The binder in this study covered a largely helical patch on a multidrug transporter from Bacillota, where hydrophobic and aromatic side chains lay beside a charged loop. The target sequence may represent just one domain of that protein. Every structure and binding effect described here was predicted by computation, and none was measured.

Target sequence: MAEYEFKEKDWKLFRAKIGGWQEAYMEKLLEEYKEILSEDIPASKRFWKLEKKIREDQKNPGVLIDDMRRSTMLVNLYSLIGWQVISLEDLSDFSEDLQKKVAWFTGR

Starting nanobody, numbered sequentially along the chain: QVQLVESGGGSVQAGGSLRLSCAASGVTGELKLMGWFRQAPGKQREFVAAINVSSGSSYYADSVKGRFTITRDNAKNTMYLQMDSLKPEDTAVYYCNAAIIDRSGTLYFYWGQGTQVTVSS

Folding the sequences together gives this model.
């Protein structure tokens, strides 16, 4: 695969959008947590099920991106698509080259 | 001189299993992502699976989800692809891939030479 040519406009757009994408995704997770808390099982089992779920969700880029640099933008976008935090339509304002590379790499 | 060396390819009957390995050497930058792509004759190379090095999270193409598992040995810069419930449609050359940020901060993608997987019915 040919090297992606970094564009500052894509980086600025990523920085502007990532907060909203993560907020929308975490709203979905909060609904899942409510369902766990409503299960008809003992309180201790609901507590530890929720703790495990939150711990696992921290691996999801819709919850946490711990390496947010210009050089990591493309890899982070791959993960966001791969985990279905966003879709290719969410990238419509990005450069066409970036959209094509993300689509190809993620099989979308 | 980054080098990716695949191994573990071979022939198997449908329903069988194979485990591919990819060893990365000569990495002097930041290894961020490792993954697998495949290419069947007459088709474009397509994504199979990837694992994020720092978070350990992995993701898969829909066609292999639930059947393939990607893992990584952090200590050895070695990645594995466990392929279960193999189908003739999985027949392809499988390529290891790595995304590395060099000292200048530039992201590069590196590819192995490929290992053949053949699944007969």
């Amino acid at each position: 695969m040919a090297e992606y040519e970094f564009k500052e406009k894509d980086w600025k757009l990523f920085r502007a959008k990532i907060g909203g994408w993560q907020e929308a995704y975490m709203e979905k997770l909060l609904e899942e947590y409510k369902e766990i808390l409503s299960e008809d099982i003992p309180a201790s089992k609901r507590f530890w099920k929720l703790e495990k779920k939150i711990r696992e969700d921290q691996k999801n880029p819709g919850v946490l991106i711990d390496d947010m640099r210009r050089s990591t933008m493309l890899v982070n976008l791959y993960s966001l698509i791969g985990w279905q935090v966003i879709s290719l339509e969410d990238l419509s304002d990005f450069s066409e080259d970036l959209q094509k590379k993300v689509a190809w790499f993620t099989g979308r | 001189q980054v080098q990716l060396v695949e191994s573990g390819g071979g022939s198997v009957q449908a329903g069988g299993s194979l485990r591919l390995s990819c060893a990365a050497s000569g990495v002097t930058g930041e290894l961020k992502l490792m993954g697998w792509f495949r290419q069947a004759p007459g088709k474009q190379r397509e994504f199979v699976a990837a694992i994020n090095v720092s978070s350990g999270s992995s993701y898969y193409a829909d066609s292999v989800k639930g059947r393939f598992t990607i893992t990584r040995d952090n200590a050895k810069n070695t990645m594995y692809l466990q392929m279960d419930s193999l189908k003739p449609e999985d027949t392809a050359v499988y390529y290891c891939n790595a995304a590395i940020i060099d000292r200048s901060g530039t992201l590069y993608f590196y590819w192995g030479q490929g290992t053949q997987v053949t699944v007969s019915s």

At the outset, the binder's L33, F37, F47, L107, F109 and W111 covered a hydrophobic surface that included the target's L74, V75, Y78, W104 and F105. CDR2 reached the target's K59 and W83. In CDR1, E30 and K32 formed salt bridges with the target's R69 and D67, respectively, though each also sat near a like charge. Each mutant was built on the working design, the best so far, and compared with it.

## Mutant 1: A50→G

The binder's A50, in CDR2, had no steady contact with the target. Changing it to glycine made predicted binding worse. Glycine made no steady contact either, so the explanation may lie within the binder, where alanine could help hold the backbone in shape.

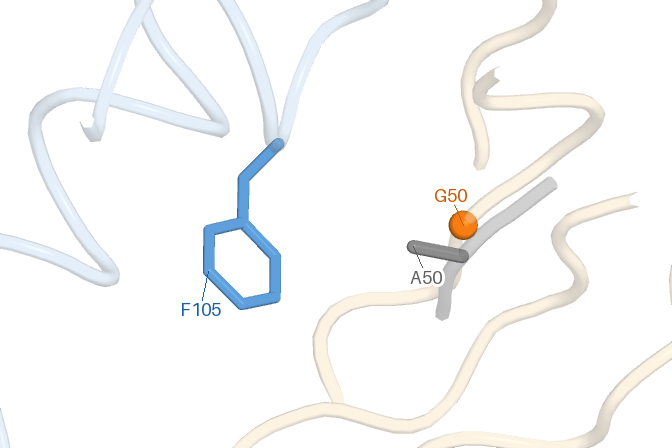
A50→G near the target's F105, with the old side chain gray, the new one orange and target residues blue. Here and below, any dashes link polar atoms that lie close in one sampled model; the text goes by what most predictions agree on, which may be fewer bonds.

## Mutant 2: F109→L

F109, in CDR3, packed against the target's L74, Y78 and F105. In the calculation, F109→L appeared to compromise binding severely. Leucine kept Y78 and F105 and formed a backbone hydrogen bond with the target's A2, but lost L74. The broad ring probably filled this hydrophobic site better.

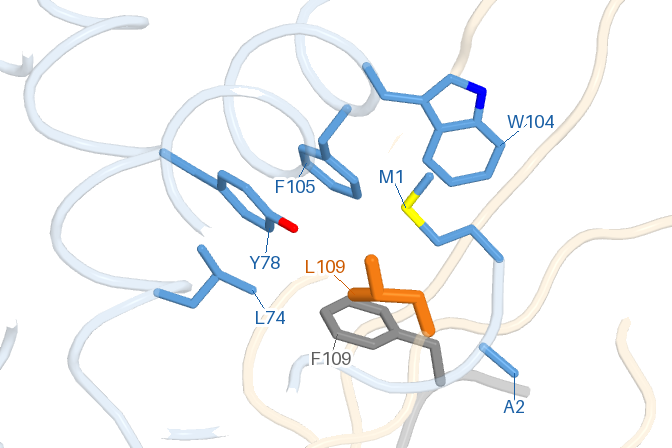
F109→L with the target's A2, L74, Y78 and F105.

## Mutant 3: Y59→L and G105→I

Y59, in CDR2, lay against the target's S79, G82 and W83, while G105, in CDR3, only grazed its S71. With both mutations, modelled binding dropped sharply. No reliable pose emerged, and the effects of removing a ring and adding bulk at a glycine could not be separated.

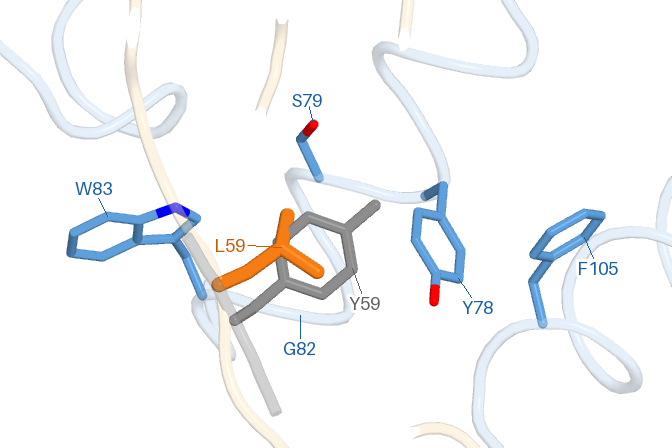
Y59→L with the target's Y78, S79, G82 and W83.

## Mutant 4: A50→P

Proline was next tried at A50, which lacked steady target contacts. The prediction was a large loss for binding. Proline made no lasting contact, and the binder's F47 lost the target's T106. Like glycine, proline suits β-strands poorly, so both may have disturbed the structure supporting the interface.

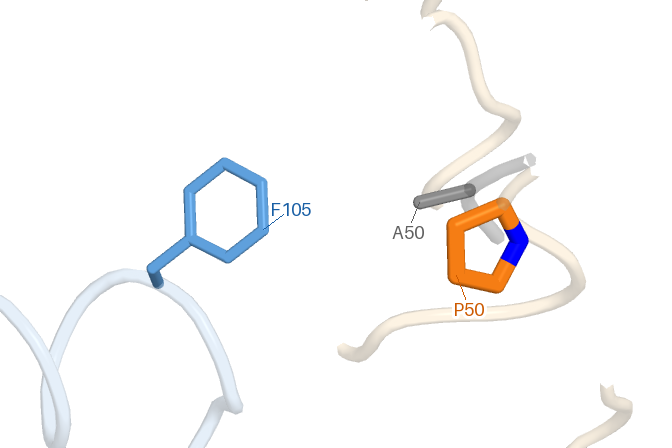
A50→P near the target's F105.

## Mutant 5: F109→P

This mutation put proline in place of the CDR3 ring that rested on the target's L74, Y78 and F105. It was predicted to destabilize the complex greatly. The mutant could not be placed with confidence, but the result again suggested a need for the aromatic ring.

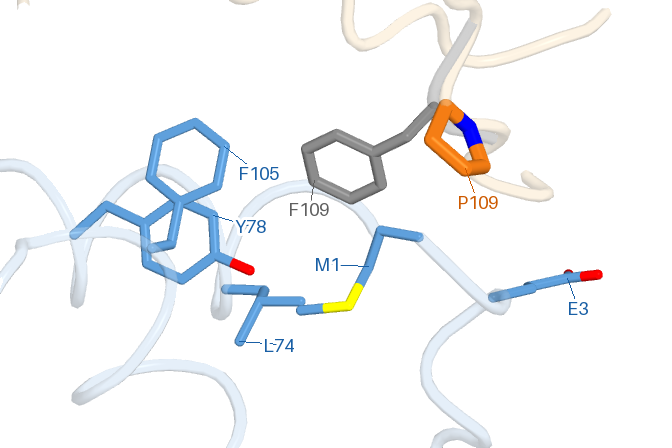
F109→P laid onto the earlier design's pose, with the target's L74, Y78 and F105.

## Mutant 6: N52→M and G105→D

N52, in CDR2, skimmed the target's V75 and S79, and G105, in CDR3, skimmed its S71. Together the mutations improved predicted binding, and this mutant became the working design.

M52 packed on V75 and S79, while D105 formed a salt bridge with the target's R69 and a hydrogen bond to S71. The binder's T106 and L107 also engaged the target's E3 and Y4. Both new side chains suited their surroundings, one nonpolar and one acidic, though neither was tested alone.

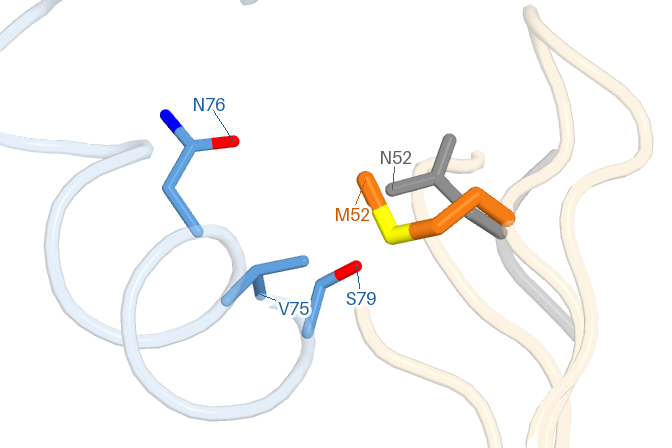
N52→M with the target's V75, N76 and S79.

## Mutant 7: Y108→G

Y108, in CDR3, rested on the target's M1 and E3. Against the working design, Y108→G was computed to be about equivalent and was not kept. Glycine lost those contacts and its neighbors released E3 and Y4, while the binder's F109 and W111 picked up the target's K101 and M1. The N-terminal contacts seemed dispensable or easily replaced.

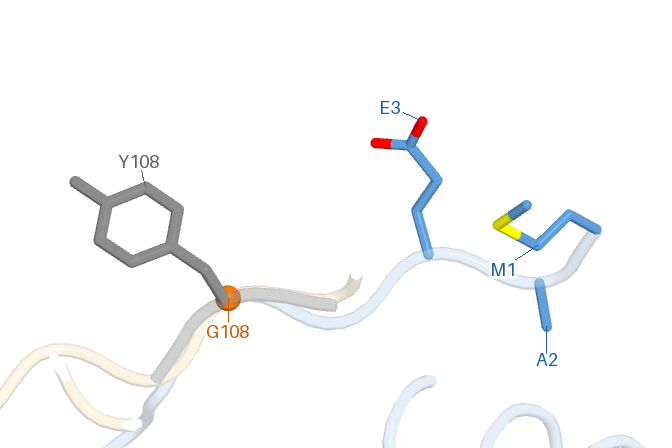
Y108→G with the target's M1, A2 and E3.

## Mutant 8: Y59→R

In the working design, the binder's Y59 packed on the target's Y78, S79 and G82. According to the model, Y59→R appeared to compromise binding. Arginine packed on G82 and hydrogen-bonded to its backbone, but gave up Y78 and S79. One polar bond probably could not replace a flat ring lying along the helix.

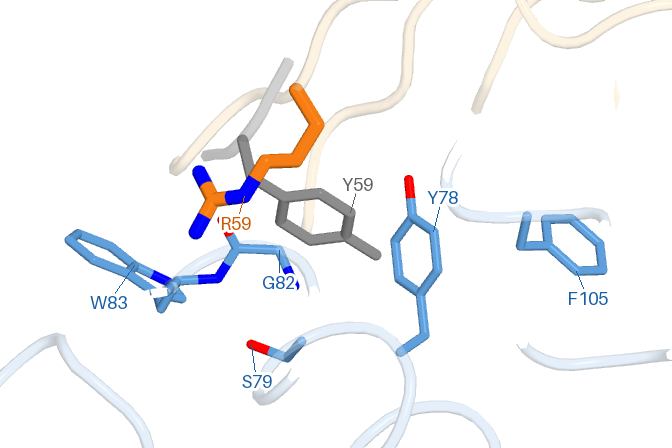
Y59→R with the target's Y78, S79, G82 and W83.

## Mutant 9: S57→D

S57, in CDR2, touched the target's K59 and hydrogen-bonded to both its backbone and W83. When aspartate was tried, modelled binding fell. D57 kept a bond to W83 and packed on it, but left K59. A larger, charged side chain may have been awkward in this spot.

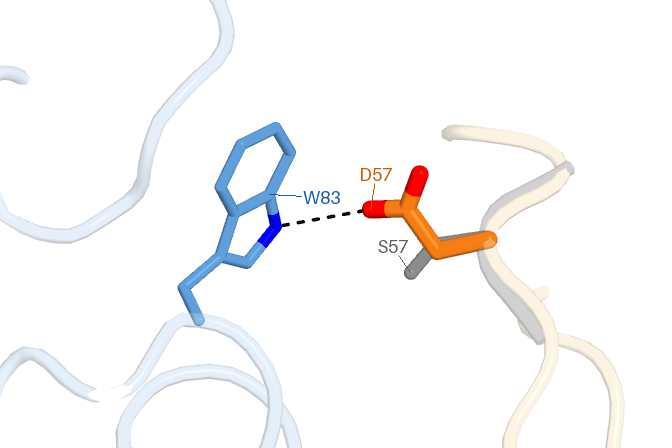
S57→D beside the target's W83, with the old binder laid onto the new pose.

## Mutant 10: L33→F and L107→N

L33, in CDR1, packed on the target's V75 and F105. L107, in CDR3, packed on its Y4, L74 and V75 and shared a backbone hydrogen bond with Y4. The pair amounted to a predicted loss for binding.

F33 retained both partners, whereas N107 only brushed the target's S71 and V75, and the binder's F37 lost the target's W104. A polar residue on a hydrophobic patch was a plausible cause, but the bulkier F33 could also have contributed.

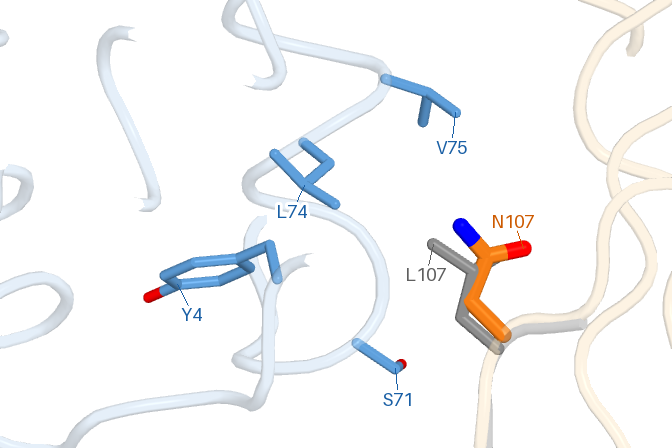
L107→N with the target's Y4, S71, L74 and V75.

## Mutant 11: S58→L

S58, in CDR2, made only glancing contact with the target's W83. The computed outcome of S58→L was a much less stable complex. Leucine found no steady partner, and the binder's L33 and Y59 lost the target's V75 and Y78, respectively. These shifts did not clearly explain so large an effect.

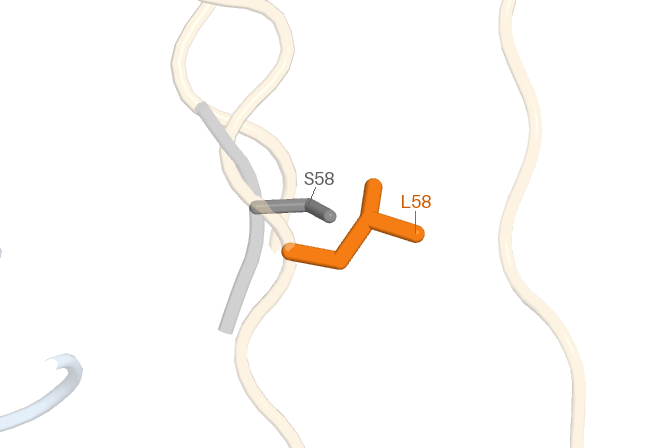
S58→L, with no target residue close enough to be drawn.

## Mutant 12: Y59→H and T106→P

The binder's Y59 covered the target's Y78, S79 and G82, and its T106, in CDR3, touched the target's E3. Mutating both strongly impaired predicted binding. H59 held only G82, P106 had no steady contact, and the binder's L107 let go of the target's Y4. The smaller ring probably covered too little, though proline may also have distorted CDR3.

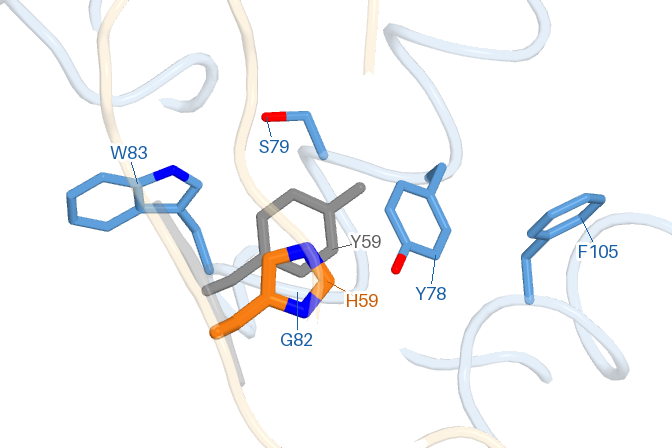
Y59→H with the target's Y78, S79, G82 and W83.

## Mutant 13: S58→Y and I101→N

The binder's S58 lightly touched the target's W83, and I101, in CDR3, packed on its S71. The double mutant's predicted binding was far worse than the working design's. Y58 made a backbone hydrogen bond to W83 and N101 bonded to S71, but the binder's L107 lost the target's L74 and V75. The new bonds apparently did not make up for lost hydrophobic packing, and either mutation could have been responsible.

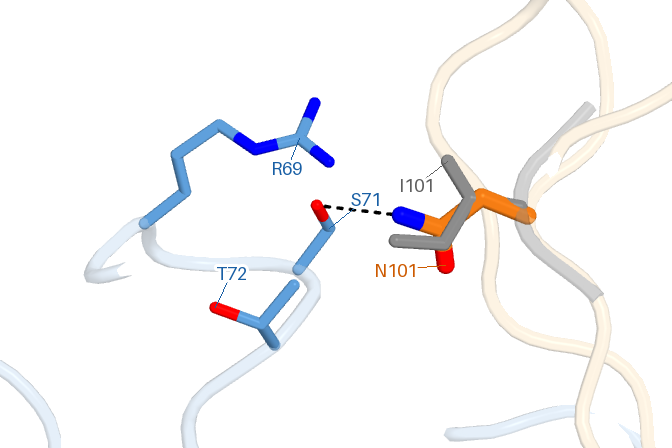
I101→N with the target's R69, S71 and T72.

## Mutant 14: S57→G

Glycine replaced the CDR2 serine that hydrogen-bonded to the target's K59 backbone and W83. In the calculation, S57→G appeared to boost binding, and it joined the working design.

G57 only grazed those residues, while the binder's S54 gained a hydrogen bond to the target's D66. That bond had also appeared in mutants 10 and 13, so it was no guarantee of improvement. Taken with the aspartate result, this suggested that small size or backbone freedom mattered more here than side-chain bonds.

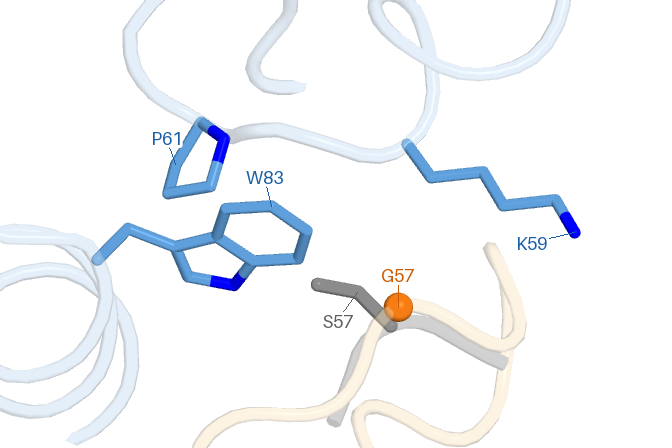
S57→G with the target's K59, P61 and W83.

## Mutant 15: Y110→M

Y110, in CDR3, packed on the target's M1. With methionine in its place, modelled binding held roughly steady, and the working design kept tyrosine. M110 had no lasting target contact, suggesting that touching the end of the target chain was worth little.

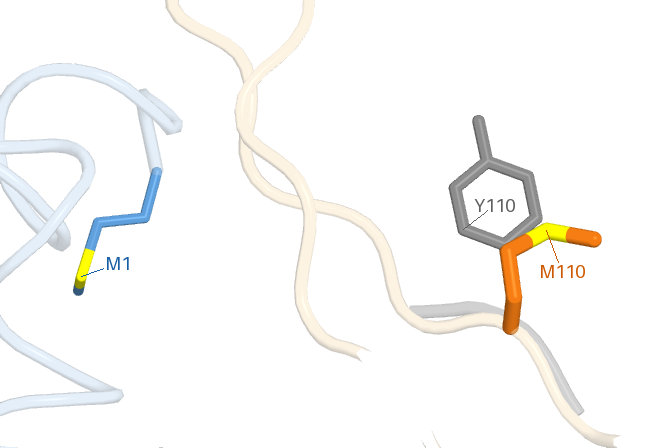
Y110→M near the target's M1.

## Mutant 16: L107→D and Y110→S

In CDR3, L107 lay on the target's Y4, L74 and V75, and Y110 on its M1. Changing both was a loss for predicted binding. D107 merely brushed the target's S71 and L74, S110 had no steady partner, and the binder's Y108 lost M1 and E3. Since position 110 had tolerated losing M1, the charge beside a hydrophobic patch was the likelier cause, though it was not isolated.

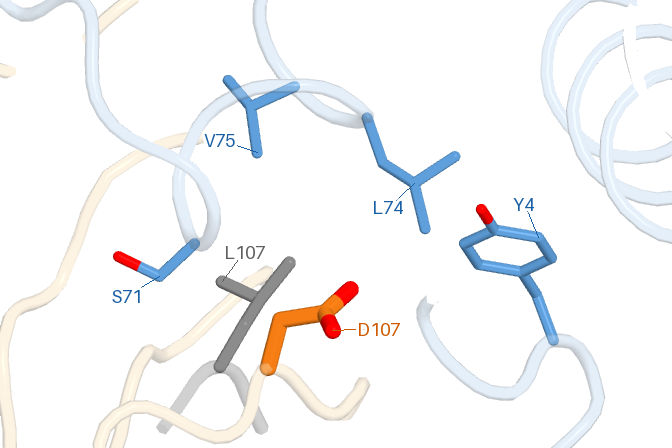
L107→D with the target's Y4, S71, L74 and V75.

## Mutant 17: Y110→R

Arginine was tried at Y110, the CDR3 residue resting on the target's M1. It left the complex's predicted stability essentially unchanged and was not adopted. Like methionine, it made no steady contact, so this position seemed to contribute little to the interface.

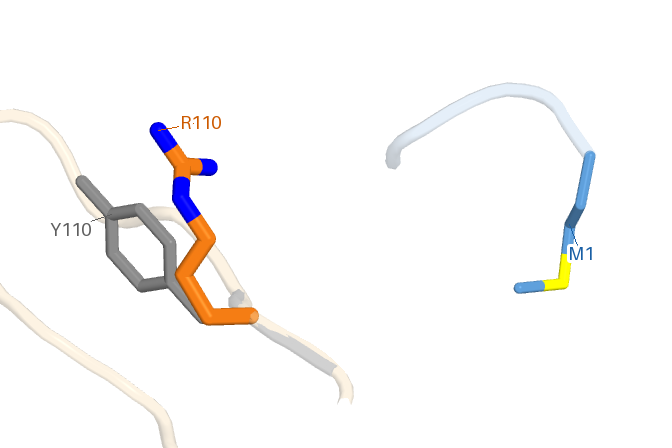
Y110→R near the target's M1.

## Mutant 18: S55→L

S55, in CDR2, packed against the target's K59. S55→L improved computed binding and was carried forward. Leucine reached the target's L64 and D66 instead, probably benefiting from nonpolar contact with L64. The binder's F109 regained the target's F105, while its T106 and L107 released E3 and Y4, further suggesting that those N-terminal contacts were optional.

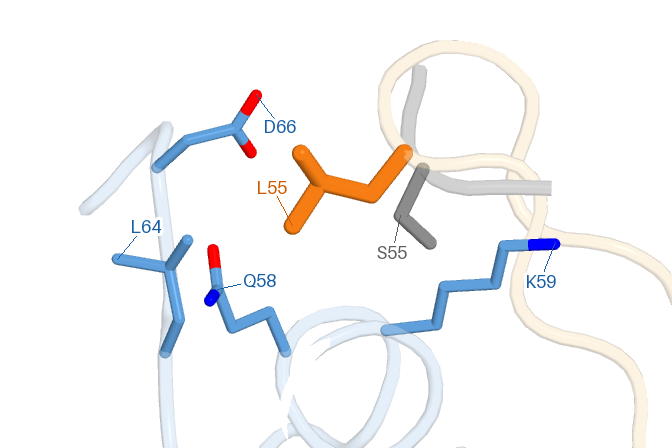
S55→L with the target's Q58, K59, L64 and D66.

## What the target wants from a binder

The best design combined N52→M, S55→L, S57→G and G105→D. It was predicted to bind far better than the starting nanobody, with a confidently modelled interface.

Final sequence: QVQLVESGGGSVQAGGSLRLSCAASGVTGELKLMGWFRQAPGKQREFVAAIMVSLGGSYYADSVKGRFTITRDNAKNTMYLQMDSLKPEDTAVYYCNAAIIDRSDTLYFYWGQGTQVTVSS

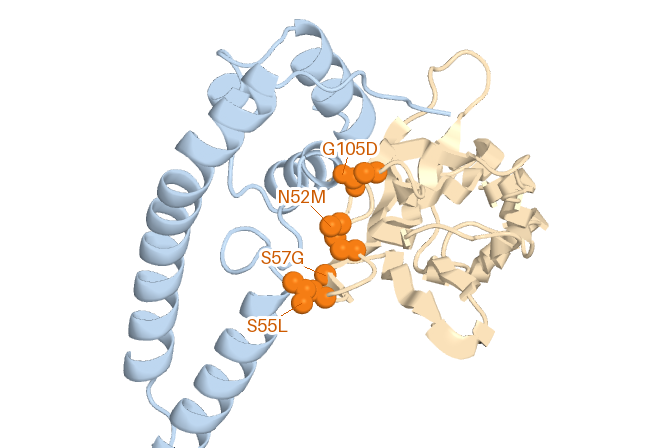
The final complex, with the target pale blue, the binder pale orange and side chains that differ from the start as orange spheres.

The predictions favored a hydrophobic center, with the binder's F109 on the target's Y78 and F105, its Y59 along the target's Y78, S79, G82 and W83, and its L107 on the target's L74 and V75. The binder's L33, F37, F47 and W111 completed this surface, although none was mutated alone.

Around that center, the models favored leucine at binder position 55, beside the target's L64, and glycine at 57. They also favored, as a pair, methionine at 52 on the target's V75 and aspartate at 105 facing its R69. Binder positions 108 and 110 tolerated change.

The predictions argued against replacing the rings at binder positions 59 and 109, putting glycine or proline at 50, aspartate at 57 or bulk at 58. Less certainly, they disfavored polar residues at 107. New hydrogen bonds did not rescue mutants that gave up central hydrophobic packing.